# Fitting a nanobody to the helical face of a DUF305 protein

A helical surface poses a mixed chemical problem. Its nonpolar side chains need covering, while the amides and charges among them need partners or access to water. Here the surface belongs to a DUF305 domain-containing protein from an unclassified Paenibacillus, and the binder is a nanobody (VHH). All structures and binding effects below are model predictions, not experimental findings.

Target sequence, possibly a single domain: MDRNPKLSNVTQAYLNEFCKILQTMIRRMTSVPLLCSISNTFIRQMIPHHLAAIEMSRNILRYTTNLELQSIATNIISAQTKSISNMQAIQCKCRMLTNTDFERSQYMKRFEKIAQTMFAEMGSAAVTNGVNANIALSI

Starting nanobody: QVQLVESGGGLVQPGRSLRLSCAASGYTGSFRYMAWYRQAPGKQRELVASILRSGTTDYADSVKGRFTISRDNGKNTVYLQMNSLKPEDTAVYYCNVDFLRYWGQGTQVTVSS

Here is the predicted structure of the unmutated complex.
Amino acid sequence: MDRNPKLSNVTQAYLNEFCKILQTMIRRMTSVPLLCSISNTFIRQMIPHHLAAIEMSRNILRYTTNLELQSIATNIISAQTKSISNMQAIQCKCRMLTNTDFERSQYMKRFEKIAQTMFAEMGSAAVTNGVNANIALSI
Amino acid sequence: QVQLVESGGGLVQPGRSLRLSCAASGYTGSFRYMAWYRQAPGKQRELVASILRSGTTDYADSVKGRFTISRDNGKNTVYLQMNSLKPEDTAVYYCNVDFLRYWGQGTQVTVSS
């Protein structure tokens, strides 16, 4: 009998944490002000995106017993941590750059459109139709 | 199709309160994410507050302690209680559901003496 409410509870816990991580990422990415340079603005937007990927990887590691998924998630944490360090290391140089008002405005419009699509797609992955939720719990 | 109806905007003096409401229709479930965003003229749209189905809230620093987001899951309705309003809160306020997928048309809030 594999109609266990325990599996439903684990799915619920995973999805609740997933939604919290996504909520925080959205706030952090969308609260970056328009800075003098596109490069500095990009870095400020990408650090919280990478932090969310780390936290999502930690979330799945809490529940999965699949060894391949564990390896993938561990590698994501390592790679994203390194990428954040690299972005932080060049932030001072990127702050010295400047862009025109038009260039910054065009970048921000495109970023907002791309980010909105990304957030909606990630939110769709959190939908509790039985297939998507069960995939997260099965091997 | 999902439809969002916003209400409660208006003109108020500094220090006063307003309560915004947004009712969603055309969806039979409960949205996991509901939020309020705002946009002042010449500025980028910014998050004001968001709330998950679980009741977990998140606020922009500029509104913490003054604004309260809440929801009624049975009615698919999200609210924004805005206390101690400042001229800086003047903006069009947008309702958002489903992690930025669906947006309302916006309601004007003007804080002016």

Numbering is sequential along each chain, rather than by an antibody scheme. Each round alters the current lead, initially the starting nanobody.

## Round 1: D58N and L100F

Binder D58, in CDR2, touches target Q23 and forms a salt bridge with target R27. Binder L100, in CDR3, rests against target I26 and F119 and hydrogen-bonds through its backbone to Q116. The pair gives a large predicted loss, with no reliable pose. Lost charge or added bulk could be responsible.

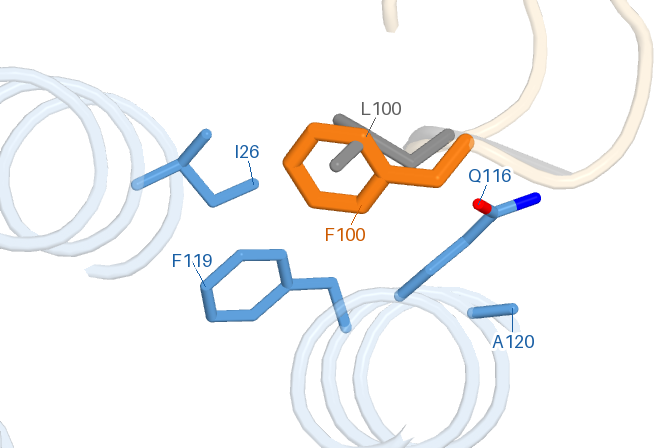
L100F, overlaid on the earlier pose, near target I26, Q116 and F119, with the old side chain gray, the new one orange and target residues blue. Each close-up shows one of several predicted models, with close polar atoms joined by dashes; a bond that most other predictions lack is treated as absent in the text.

## Round 2: R101L

In CDR3, binder R101 lies against target A120, hydrogen-bonding to its backbone and to target S124. Predicted binding is weaker with leucine. The new contacts are uncertain, but a hydrocarbon side chain cannot donate hydrogen bonds, which may explain the loss.

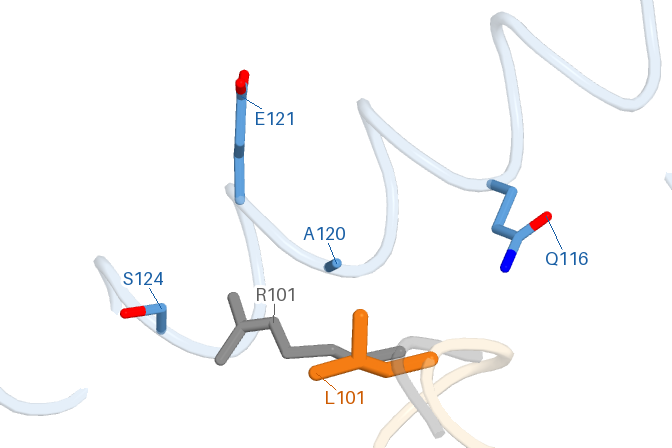
R101L near target Q116, A120, E121 and S124.

## Round 3: L52F

Binder L52, in CDR2, sits against target C19, K20 and Q23. Phenylalanine is predicted to be severely damaging, and the binder finds no dependable placement. A rigid ring may be too large for this stretch of helix.

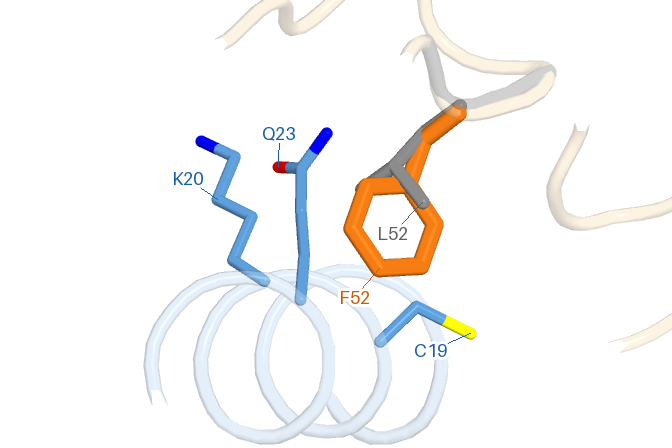
L52F, overlaid on the earlier pose, beside target C19, K20 and Q23.

## Round 4: D98E

Binder D98, in CDR3, only grazes target A120. With glutamate the modelled interaction gets weaker and the pose becomes uncertain. The charge is retained and the side chain is just a methylene longer, so the contacts do not explain this result.

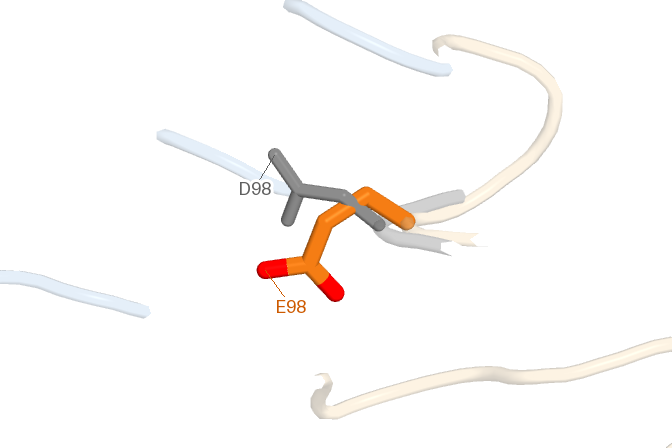
D98E, with no target residue close enough to be drawn.

## Round 5: Y33H and F99L

Binder Y33, in CDR1, brushes target Q23 and I26. Binder F99, in CDR3, nestles among target C19, L22, I26 and G123, with a backbone-to-backbone hydrogen bond to A120. Predicted binding is much weaker, and no trustworthy pose emerges. Leucine may underfill the ring's nonpolar space, though histidine could share the blame.

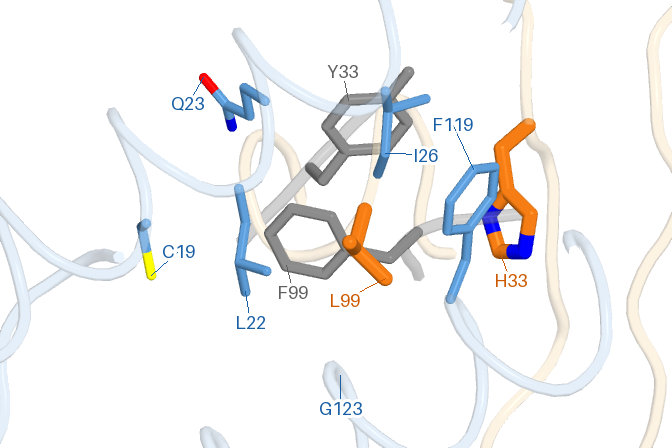
F99L and Y33H near target C19, L22, Q23, I26 and G123.

## Round 6: L100P

Binder L100 contacts target I26 and F119, and its backbone bonds to Q116. Proline brings a large predicted loss and leaves the placement unresolved. It lacks a backbone NH and restricts rotation, so it may distort CDR3 right beside F99.

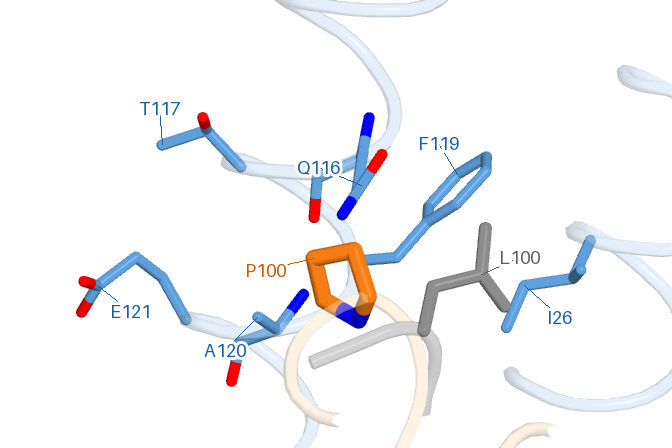
L100P, overlaid on the earlier pose, near target I26, Q116 and F119.

## Round 7: Y33I and Y59R

Both binder tyrosines make only light contact, Y33 with target Q23 and I26, and Y59 in CDR2 with target R27. The modelled interaction gets far weaker, without a credible pose. Arginine might repel target R27, or Y33 might support the binding loops, but the pairing cannot separate these ideas.

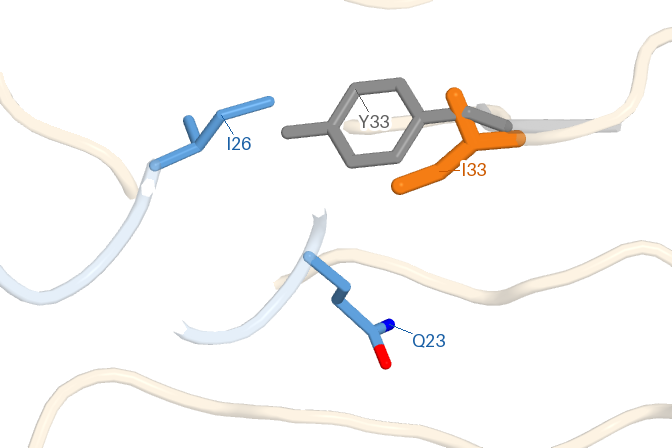
Y33I, overlaid on the earlier pose, near target Q23 and I26.

## Round 8: L52M and L100M

Binder L52 covers target C19, K20 and Q23, while binder L100 meets target I26, F119 and Q116. The two methionines are predicted to be highly damaging. The pose is uncertain, but a longer, more flexible side chain may fit poorly at either position despite remaining nonpolar.

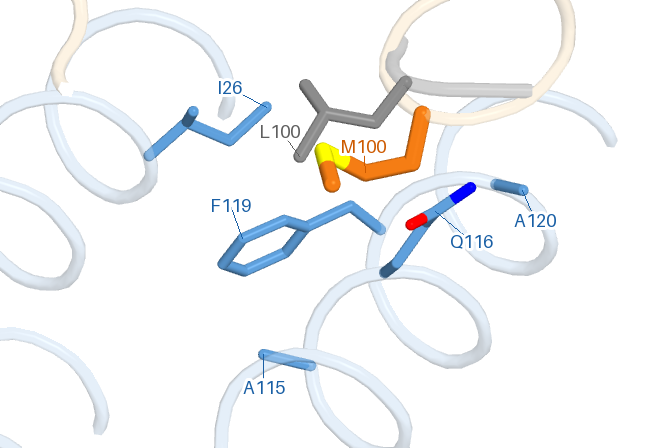
L100M, overlaid on the earlier pose, near target I26, Q116 and F119.

## Round 9: L52Y and D58H

These CDR2 substitutions replace the binder's leucine against target C19, K20 and Q23 and its aspartate beside target Q23 and R27. A large predicted loss follows, with no settled placement. Tyrosine probably shares phenylalanine's problem of bulk, and histidine also removes the negative charge facing R27.

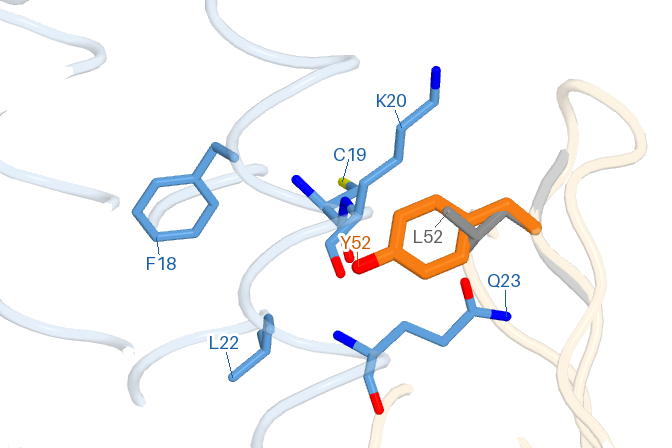
L52Y, overlaid on the earlier pose, beside target C19, K20 and Q23.

## Round 10: R32I and S50Q

Binder R32, in CDR1, lies against target C19, A126 and V127, and binder S50, in CDR2, hydrogen-bonds to target Q23. Predicted binding is far weaker and the pose unreliable. Glutamine may be too long to reproduce serine's bond, although the effect of isoleucine is not isolated.

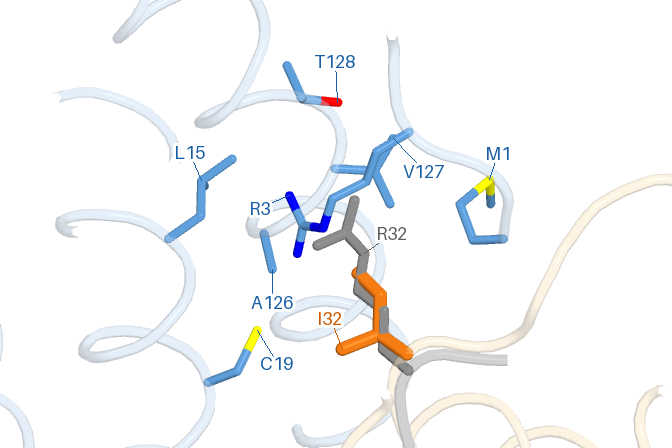
R32I near target C19, A126, V127 and T128.

## Round 11: L52N and F99V

Binder L52 adjoins target C19, K20 and Q23, and binder F99 fills the space among target C19, L22, I26 and G123. The combination is predicted to be very damaging, and its contacts cannot be assigned. Both substitutions remove nonpolar surface near C19, a plausible shared cost.

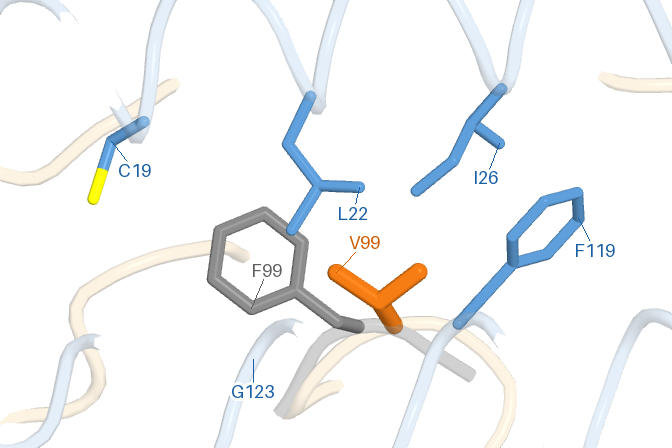
F99V, overlaid on the earlier pose, near target C19, L22, I26 and G123.

## Round 12: F99T and R101M

In CDR3, binder F99 covers target C19, L22, I26 and G123, while binder R101 hydrogen-bonds to target A120 and S124. The modelled interaction gets much weaker, with no convincing pose. Threonine is small and polar for that nonpolar patch, and methionine cannot donate arginine's bonds. Either could matter.

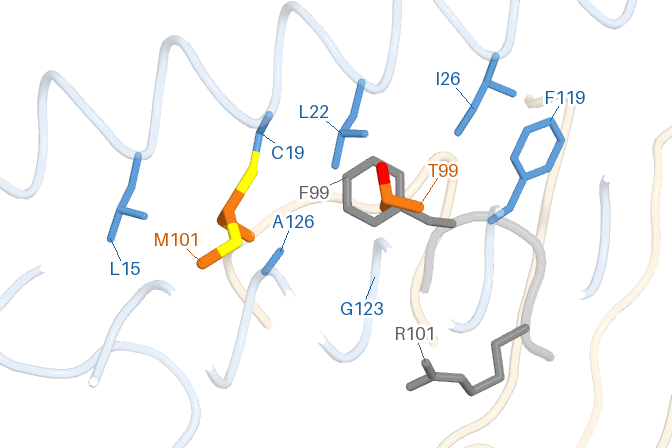
F99T and R101M, with target C19, L22, I26 and G123.

## Round 13: L100F

This substitution from round 1 now comes alone, replacing the binder leucine beside target I26, F119 and Q116. The result is a large predicted loss and an uncertain pose. D58N is therefore not needed for the damage, and a ring at position 100 probably crowds the interface.

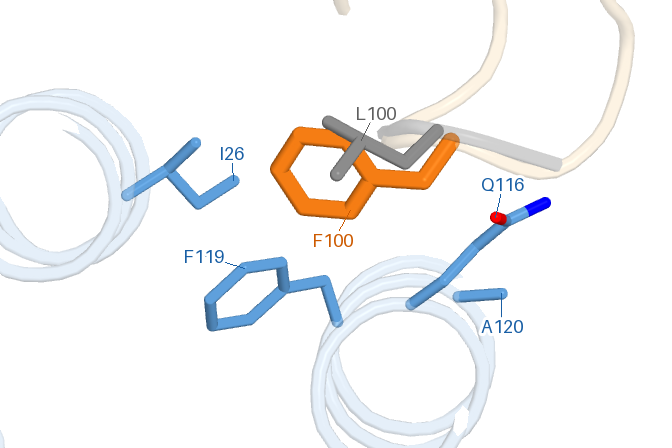
L100F, overlaid on the earlier pose, near target I26, Q116, F119 and A120.

## Round 14: R32P

Binder R32 reaches from CDR1 to target C19, A126 and V127. Proline is predicted to be advantageous, and this variant becomes the current lead. P32 keeps contact with A126 and V127 but gives up C19. Its compact ring may suit these small nonpolar neighbors while steadying the loop, and arginine's charge appears dispensable.

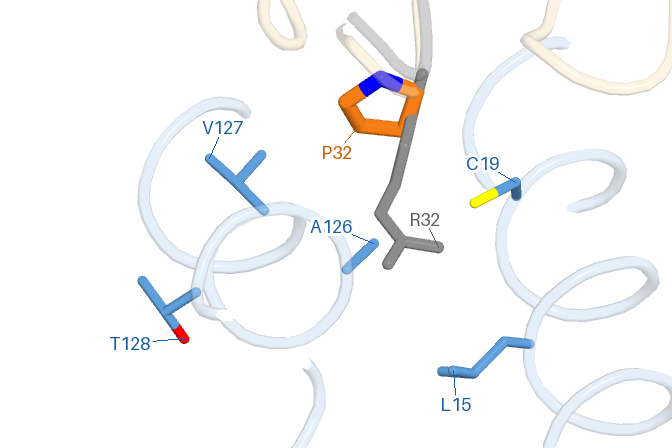
R32P near target C19, A126 and V127.

## Round 15: L52S

In the current lead, which carries P32, binder L52 still touches target C19, K20 and Q23. With serine, predicted binding is much weaker and no dependable pose remains. Serine is probably too small and polar to cover the cysteine and the hydrocarbon portions of its neighbors.

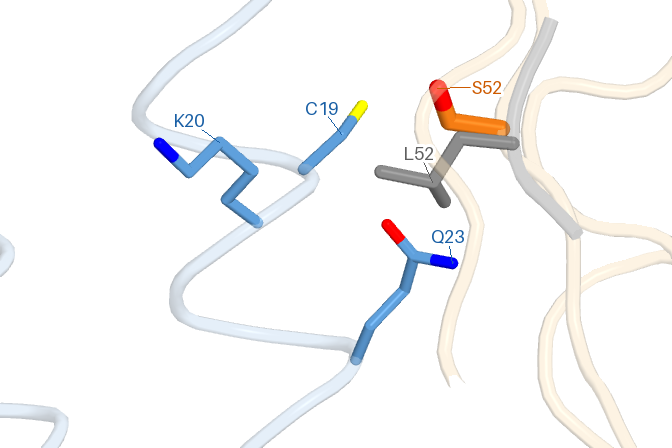
L52S beside target C19, K20 and Q23.

## Round 16: L52F

Phenylalanine again replaces the binder leucine facing target C19, K20 and Q23, this time alongside P32. The predicted loss is large and the placement doubtful. Together with serine, this suggests a narrow size preference at position 52.

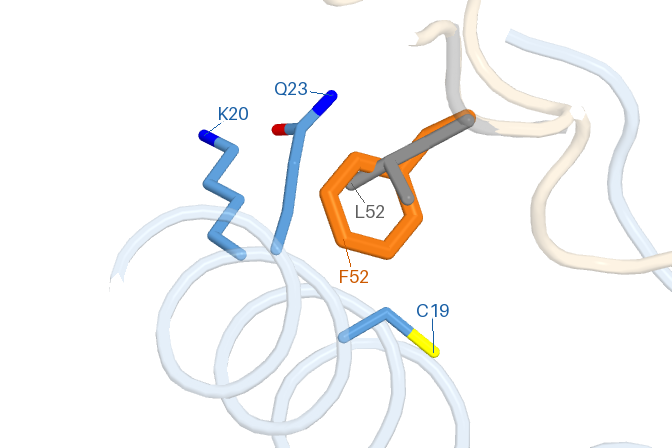
L52F, overlaid on the earlier pose, against target C19, K20 and Q23.

## Round 17: S30Y

Binder S30, in CDR1, makes only glancing contact with target D2. Tyrosine is predicted to be strongly damaging. Y30 holds no consistent target contact, while the backbone bond between binder F99 and target A120, present at the start, reappears. These contacts do not account for the loss.

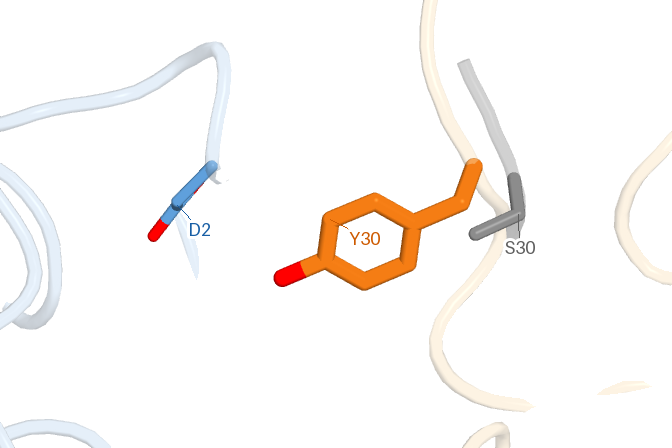
S30Y near target D2.

## Round 18: L52I and L100G

Binder L52 lies against target C19, K20 and Q23. Binder L100 meets target I26 and F119, with a backbone bond to Q116. The pair gives a predicted gain and joins P32 in the current lead.

I52 preserves leucine's contacts, whereas G100 only skims target Q116. In the binder framework, Y37 gains a hydrogen bond to target Q116 and R45 a salt bridge with target E112. Binder F99 regains its backbone bond to target A120, and binder T56 loses contact with target K20. Removing the side chain at 100 may let the framework approach more closely, but neither substitution is tested alone.

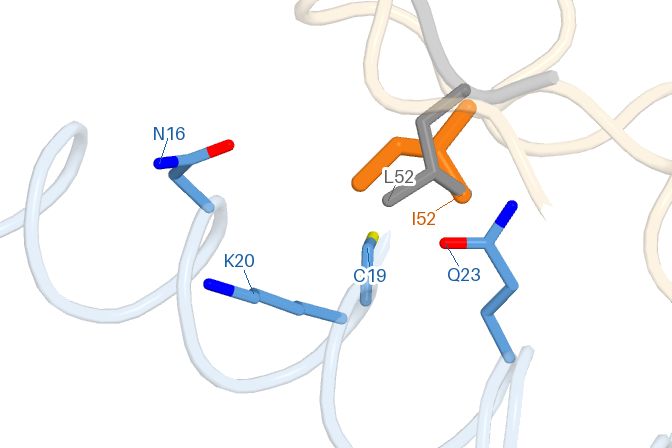
L52I beside target N16, C19, K20 and Q23.

## What this target wants

The best design carries R32P, L52I and L100G. Its predicted binding is far stronger than the starting nanobody's, although the modelled interface is only moderately certain.

Final nanobody: QVQLVESGGGLVQPGRSLRLSCAASGYTGSFPYMAWYRQAPGKQRELVASIIRSGTTDYADSVKGRFTISRDNGKNTVYLQMNSLKPEDTAVYYCNVDFGRYWGQGTQVTVSS

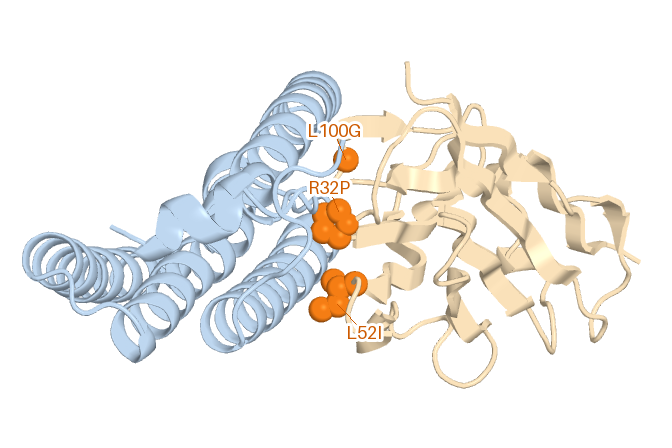
The final complex, with the target pale blue, the binder pale orange and the side chains that differ from the start as orange spheres.

The predictions favor a nonpolar center with closely matched side chains. Binder F99 covers target C19, L22, I26 and G123, and keeping its ring is prudent, though it is only ever replaced alongside another substitution. Position 52 favors a medium, branched aliphatic residue against target C19, K20 and Q23. Proline suits position 32 beside target A126. Glycine at 100 is favored in combination with I52, so more nonpolar surface is not always better.

Polar contacts surround this center in the final model. Binder S50 and the backbone of T56 hydrogen-bond to target Q23, R101 to the target A120 backbone, R53 to the target A126 backbone, and S54 to target N16. Framework Y37 and R45 engage target Q116 and E112. Binder D58 still touches target Q23 and R27, though without its original salt bridge.

The predictions argue against aromatic or small polar residues at binder position 52, phenylalanine or proline at 100, and nonpolar replacements for R101. They also disfavor D98E and S30Y, a reminder that a residue with little target contact is not necessarily free to change.